Changing a nanobody against Terrisporobacter hemerythrin

The target is hemerythrin from Terrisporobacter: MSGIELLMTEHKYVSRMLVVMRNACLNFMDNKKIDYDDFTKMIDFVKNFADNHHHKKEEIFLFNKMVEHLGETGKNVITHGMLVEHDLGRNYMRNLEEALNKYKNGDNEAGLDIIANAISYATLLENHIHKEDNVIFNFANRSLKEDVLQVIDKECFEYEEKNSSIREENIGILNFLEEKYI

The starting binder is a nanobody, numbered sequentially along its chain: QVQLVESGGGLVQPGGSLRLSCAASGFTFSSYAMGWFRQDPGKEREFVAALLWRYNVTAYADSVKGRFTISRDNAKNTLYLQMNNPKPEDTAVYYCARIAGSQFKVKVEEYGYWGQGTQVTVSS

All structures and binding changes here are computational predictions, not observations.

The first mutant changes Phe104 to Ile in the binder's CDR3 loop, and is predicted to engage the target less strongly than the starting design. Phe104 rests against the target's Val19 and Ile182, while its backbone hydrogen-bonds to the target's Asn23. With Ile, the binder has no reliable placement. The flat ring may fit this greasy patch better than a branched side chain.

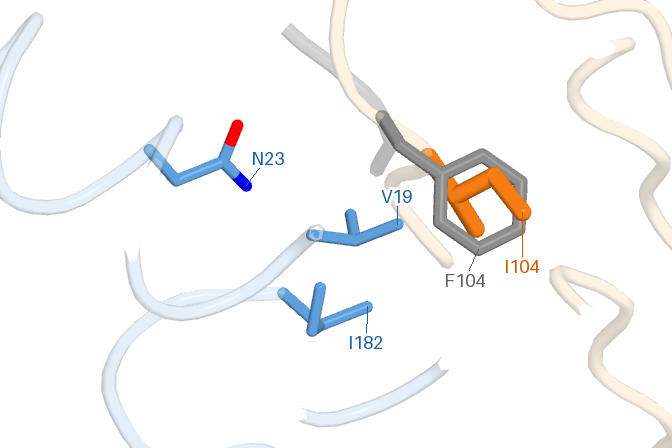
Phe104 to Ile, overlaid on the earlier pose near the target's Val19, Asn23 and Ile182, with the old side chain gray, the new one orange and target residues blue. The close-ups each come from a single predicted structure, whose polar contacts are dashed; the text follows the consensus of the predictions, so the two can differ.

As a result of swapping Arg54 to Leu in the binder's CDR2, predicted affinity is lost. Arg54 lies near the target's Arg22, a like charge, but forms a salt bridge with the target's Glu126. Leu removes both the possible repulsion and the attraction, and its contacts are uncertain.

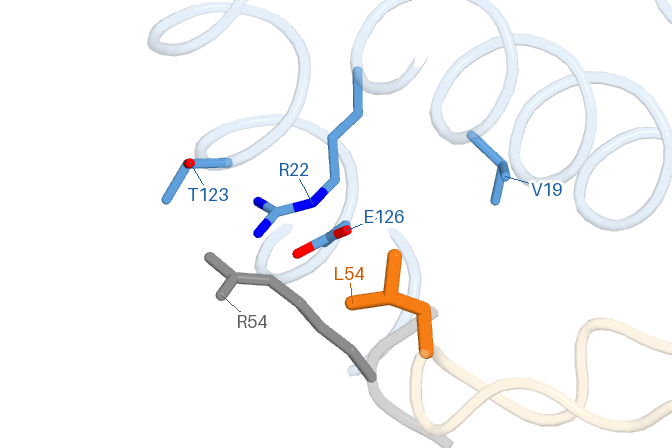
Arg54 to Leu, with the target's Val19, Arg22, Thr123 and Glu126.

What Val106 to Met does in CDR3 is reduce predicted binding. The binder's Val106 packs against the target's Ile182, whereas the mutant yields no dependable pose. Both side chains are hydrophobic, so compact Val may simply fit better than long, flexible Met.

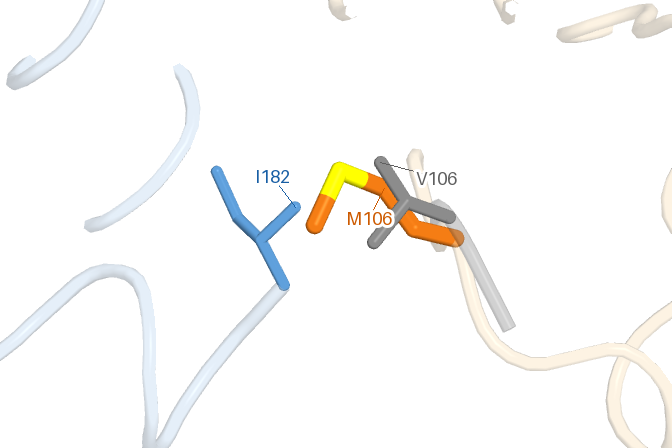
Val106 to Met, with the target's Ile182.

With Tyr55 to Asn in CDR2, the modelled interaction is disfavoured. The binder's Tyr55 covers the target's Leu18, Val19 and Glu126. Asn offers much less surface, but with no trustworthy pose the cause stays open. The starting design remains the running best.

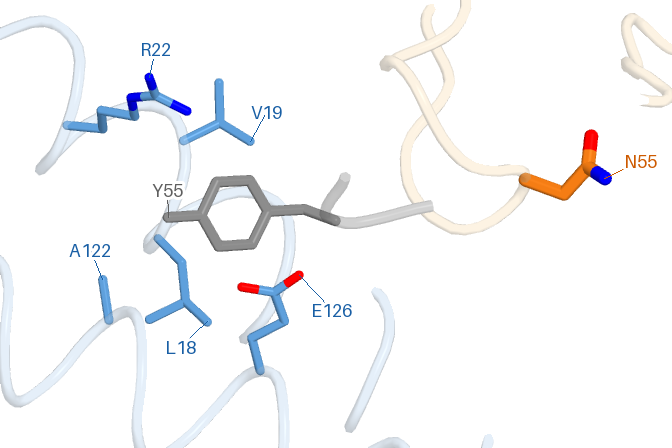
Tyr55 to Asn, overlaid on the earlier pose near the target's Leu18, Val19, Arg22, Ala122 and Glu126.

Once Gln103 to Lys is made in CDR3, the binder is expected to grip more tightly than the running best. Gln103 lies against the target's Asn23 and Leu26, hydrogen-bonding to Asn27 and the Asn23 backbone. Lys gives up that backbone bond, keeps the rest, and adds a salt bridge to the target's Asp30. A long chain with a positive tip seems well suited to crossing Leu26 and reaching the acid. Lys103 is carried forward.

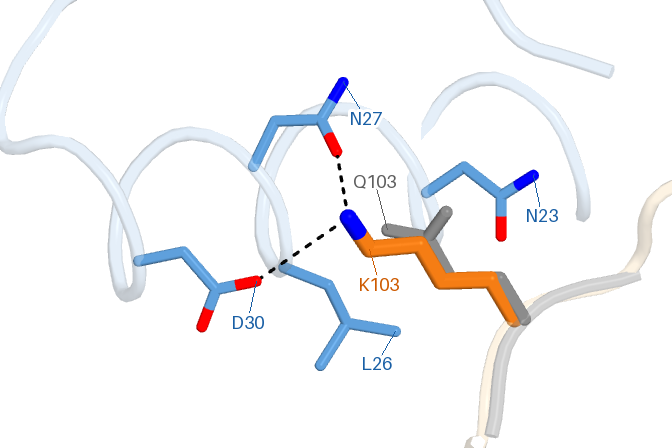
Gln103 to Lys, with the target's Asn23, Leu26, Asn27 and Asp30.

The mutant combining Leu52 to Tyr in CDR2 with Lys103 to Leu is predicted to engage the target less strongly than the running best. Tyr52 contacts the target's Val19 as Leu did, and the binder's Arg54 gains packing against the target's Arg22. Leu103 keeps only the target's Leu26, losing Asn23, Asn27 and Asp30. Those losses are a plausible cause, though this pair alone cannot separate the swaps.

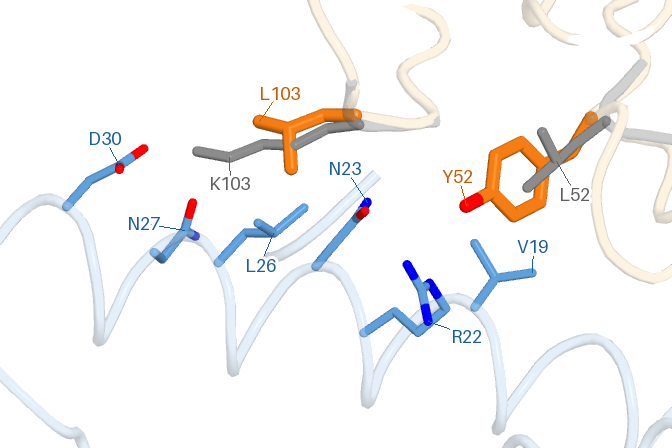
Lys103 to Leu and Leu52 to Tyr, with the target's Val19, Arg22, Asn23, Leu26, Asn27 and Asp30.

As a result of Ser102 to Asn in CDR3, predicted affinity is gained. The binder's Ser102 only grazes the target's Leu26, while the larger Asn settles against it. The extra reach may account for the gain, and Asn102 joins Lys103 in the running best.

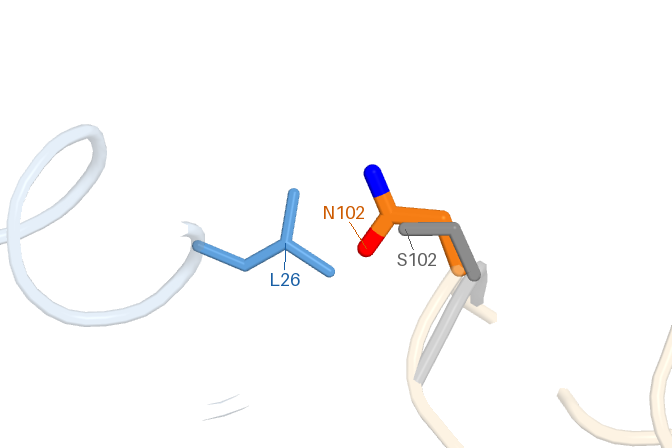
Ser102 to Asn, with the target's Leu26.

Swapping the binder's Tyr55 to Ile reduces predicted binding. In the running best, Tyr55 spans the target's Leu18, Val19, Arg22, Ala122 and Glu126, with its own backbone hydrogen-bonded to Glu126. Ile retains only the packing on Glu126, leaving a hydrophobic group beside an acid, which may be a poor match. Elsewhere, the binder's Lys105 gains packing on the target's Tyr181, and Asn102 loses its packing on Leu26.

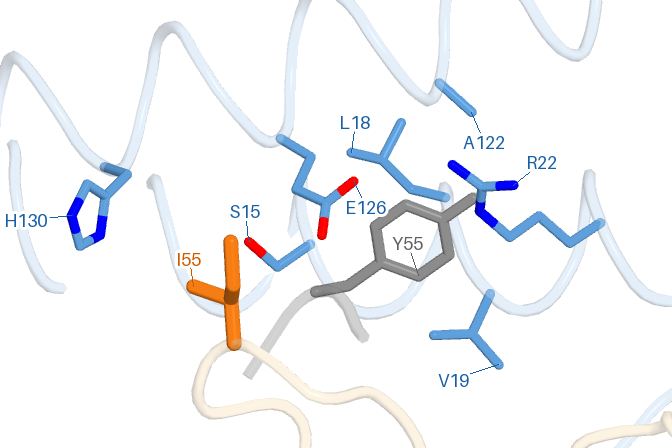
Tyr55 to Ile, with target residues including Leu18, Val19, Arg22, Ala122 and Glu126.

With the binder's Lys103 changed to Glu, the modelled interaction is strongly disfavoured. Lys pairs with the target's Asp30 and hydrogen-bonds to Asn27, whereas the mutant cannot be placed with confidence. Charge reversal probably turns attraction to Asp30 into repulsion.

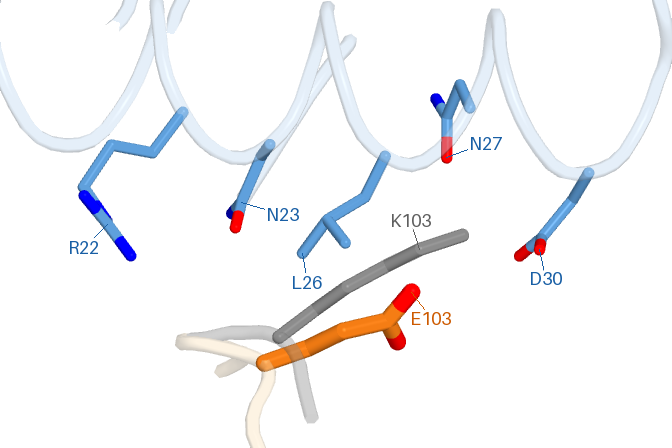
Lys103 to Glu, with the target's Arg22, Asn23, Leu26, Asn27 and Asp30.

Once Tyr55 to Met and Lys107 to Arg are made together, the binder is expected to grip more loosely than the running best. Met keeps much of Tyr's packing, but loses the target's Ala122 and the backbone bond to Glu126. In CDR3, Lys107 has no lasting contact, and Arg merely brushes the target's Glu179. Either swap could be responsible.

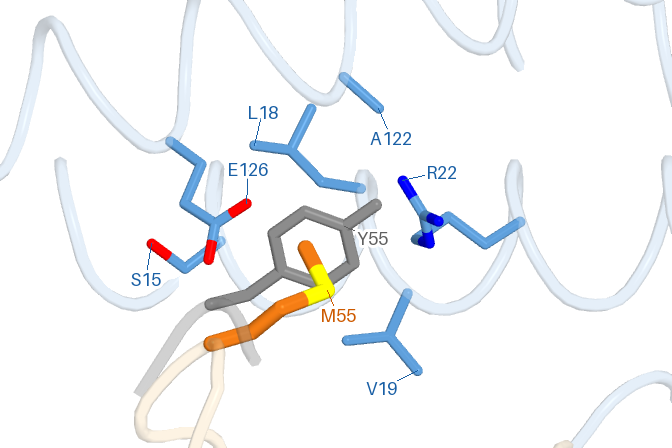
Tyr55 to Met, with the target's Ser15, Leu18, Val19, Arg22, Ala122 and Glu126.

The mutant pairing Arg54 to Trp with Lys103 to Tyr is predicted to engage the target far less strongly than the running best. Here the binder's Arg54 sits near the target's Arg22 without the earlier salt bridge, while Lys103 still pairs with the target's Asp30. Two flexible, positive side chains become bulky rings, and no reliable pose emerges to apportion the loss.

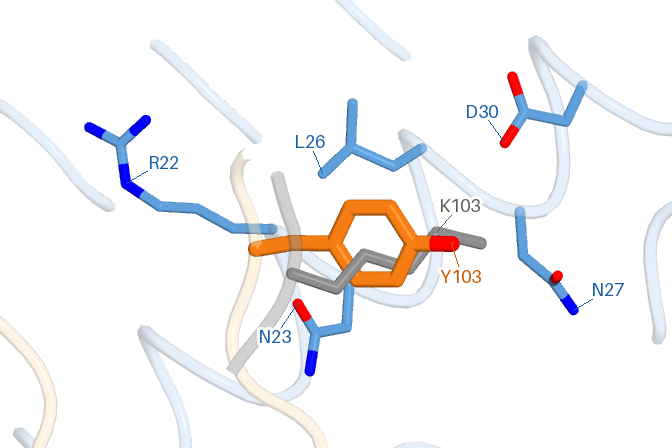
Lys103 to Tyr, with the target's Arg22, Asn23, Leu26, Asn27 and Asp30.

As a result of the binder's Leu52 to Tyr alone, predicted affinity is gained. Both residues pack on the target's Val19, but now the binder's Arg54 packs against the target's Arg22 and Tyr55 hydrogen-bonds to it. The ring may help by positioning its neighbours. This also points to Leu103 as the liability in the earlier pair. Tyr52 is carried forward.

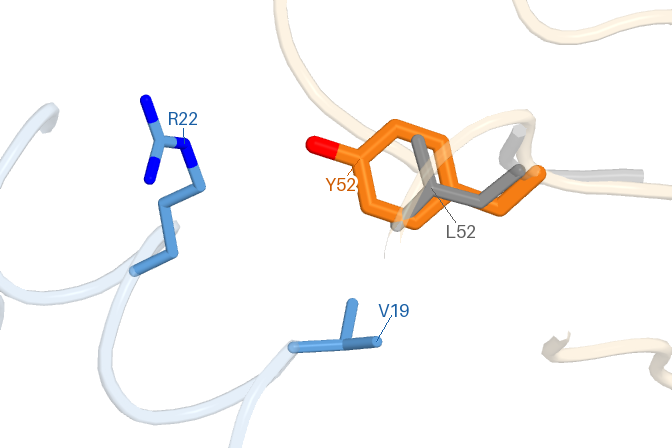
Leu52 to Tyr, with the target's Val19 and Arg22.

What Phe104 to Trp does to predicted binding is reduce it. Trp preserves the contacts with the target's Val19, Ile182 and Asn23, but the surroundings shift. The binder's Trp53 gains packing on the target's Arg22, Lys103 gains packing on Asn27, and Arg54 bridges to Glu126. Meanwhile, the binder's Val106 leaves Ile182 and Tyr55 loses its backbone bond to Glu126. Taken with the Ile mutant, this suggests a site shaped for Phe.

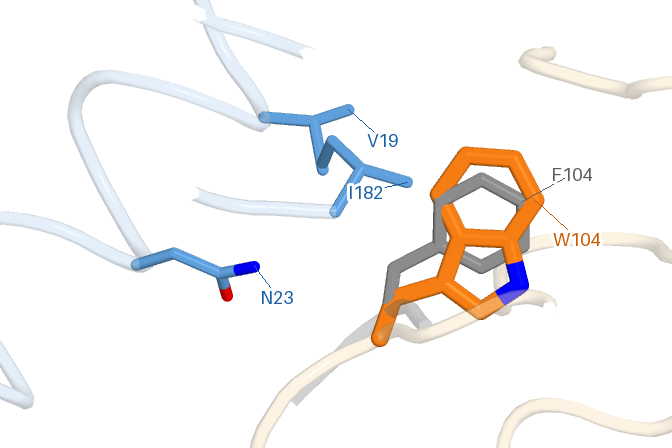
Phe104 to Trp, with the target's Val19, Asn23 and Ile182.

With Tyr55 to Thr and Thr58 to Ala, both in CDR2, the modelled interaction is favoured. Thr55 packs only on the target's Glu126, giving up Tyr's wider coverage and its hydrogen bonds. The binder's position 58 has no steady contact before or after. The contacts do not explain the gain, especially as Ile55 had the same lone contact and fared worse. Neither swap can be credited alone, and both enter the running best.

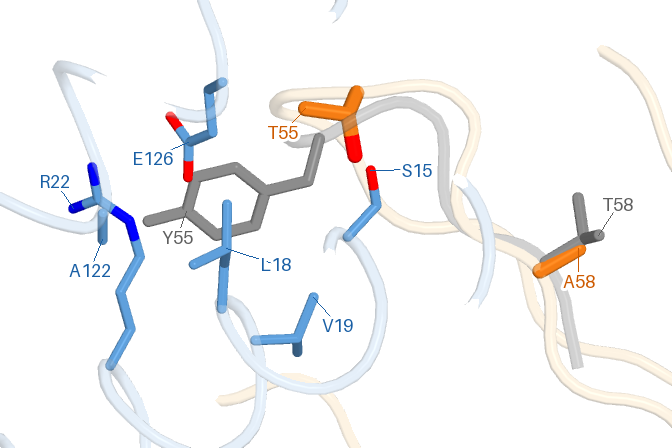
Tyr55 to Thr and Thr58 to Ala, with target residues including Leu18, Val19, Arg22 and Glu126.

Once Lys103 to Ser is made, the binder is expected to grip more loosely than the running best. Ser only skims the target's Asn23 and Leu26, and the bonds to Asn27 and Asp30 disappear. Polarity apparently achieves little here without length and positive charge.

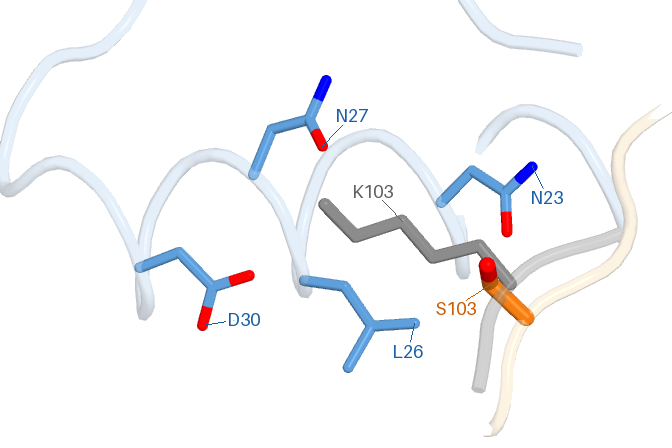
Lys103 to Ser, with the target's Asn23, Leu26, Asn27 and Asp30.

The mutant with Arg54 to Leu and Asn102 to His is predicted to engage the target less strongly than the running best. The binder's Arg54 packs against the target's Arg22, whereas Leu hardly reaches Arg22 or Glu126. Asn102 by now only grazes the target's Leu26, as does His. The earlier single swap makes Leu54 the likelier cause, without clearing His102.

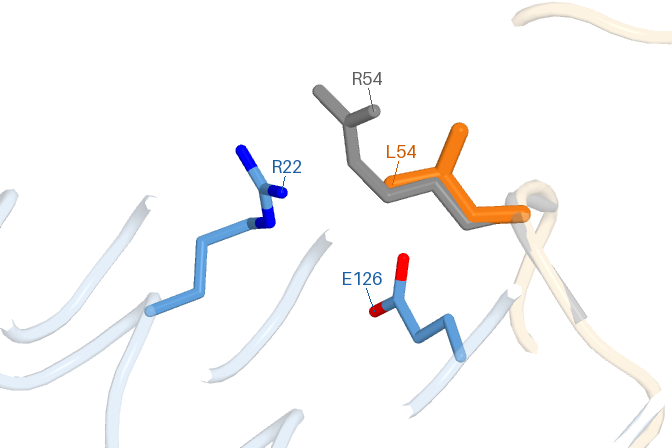
Arg54 to Leu, with the target's Arg22 and Glu126.

As a result of the binder's Arg54 to Phe, much predicted affinity is lost. Phe trades packing on the target's Arg22 for packing on Glu126. Although a like-charge pairing disappears, a nonpolar ring beside an acid is probably a poor substitute.

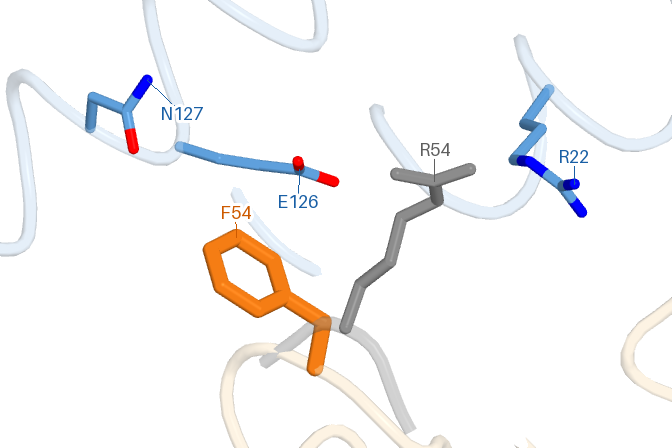
Arg54 to Phe, with the target's Arg22, Glu126 and Asn127.

Swapping the binder's Arg54 to Trp on its own greatly reduces predicted binding. Where Arg packs only on the target's Arg22, Trp reaches Leu18, Arg22, Ala122, Thr123 and Glu126. The binder's Tyr52 also gains a hydrogen bond to Arg22, and Lys103 gains packing on Asn27. Broader contact does not explain a loss, but the results with Leu, Phe and Trp all suggest that this charged patch prefers Arg to a hydrophobic group.

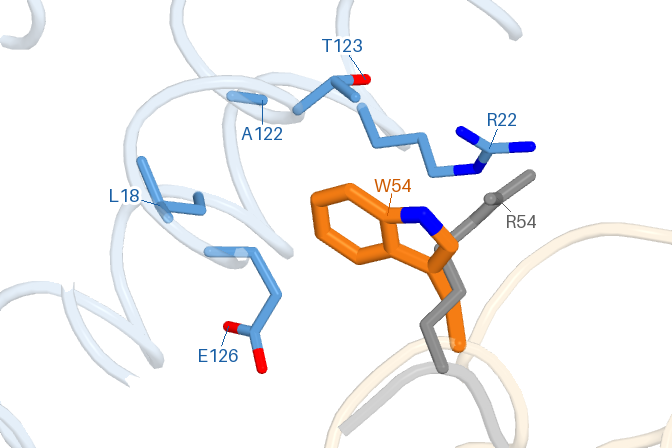
Arg54 to Trp, with the target's Leu18, Arg22, Ala122, Thr123 and Glu126.

The best design overall carries Leu52 to Tyr, Tyr55 to Thr, Thr58 to Ala, Ser102 to Asn and Gln103 to Lys. It is predicted to bind far better than the start, with a confidently modelled interface.

Its sequence is: QVQLVESGGGLVQPGGSLRLSCAASGFTFSSYAMGWFRQDPGKEREFVAALYWRTNVAAYADSVKGRFTISRDNAKNTLYLQMNNPKPEDTAVYYCARIAGNKFKVKVEEYGYWGQGTQVTVSS

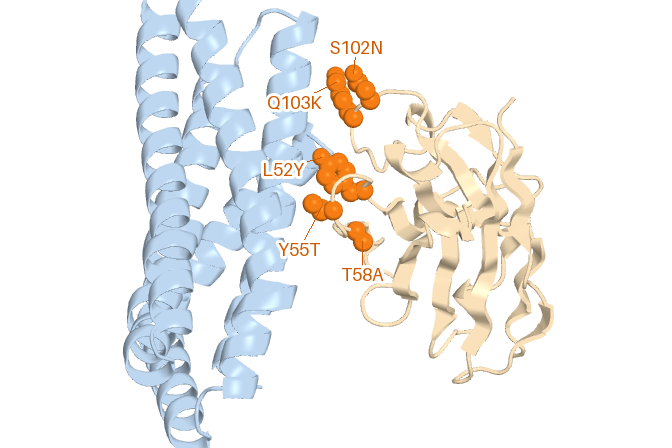
The whole final complex, with the target pale blue, the binder pale orange and side chains that differ from the start as orange spheres.

Along the target's helical surface, the predictions favor a long, positive side chain at binder position 103, lying over Asn23 and Leu26 and reaching Asn27 and Asp30. Short, hydrophobic or acidic replacements are best avoided. Next door, Asn102 is preferred to Ser, though its contact with the target's Leu26 ends up marginal.

Around the target's Val19 and Ile182, they favor well-fitted hydrophobic packing: Tyr at binder position 52, Phe at 104 rather than Ile or Trp, and Val at 106 rather than Met. The binder's Val57 packs on the target's Ser15, Arg16 and Val19, and Lys105 contacts Ile182 and the Tyr181 backbone, but neither was varied.

Near the target's Arg22 and Glu126, the predictions favor keeping the binder's Arg54 despite the like charge, and above all avoiding aromatic rings in its place. Thr55 is supported only together with Ala58, while Asn and Ile at 55 both fall short of Tyr. On this target, matching shape and charge appears to matter more than covering extra surface.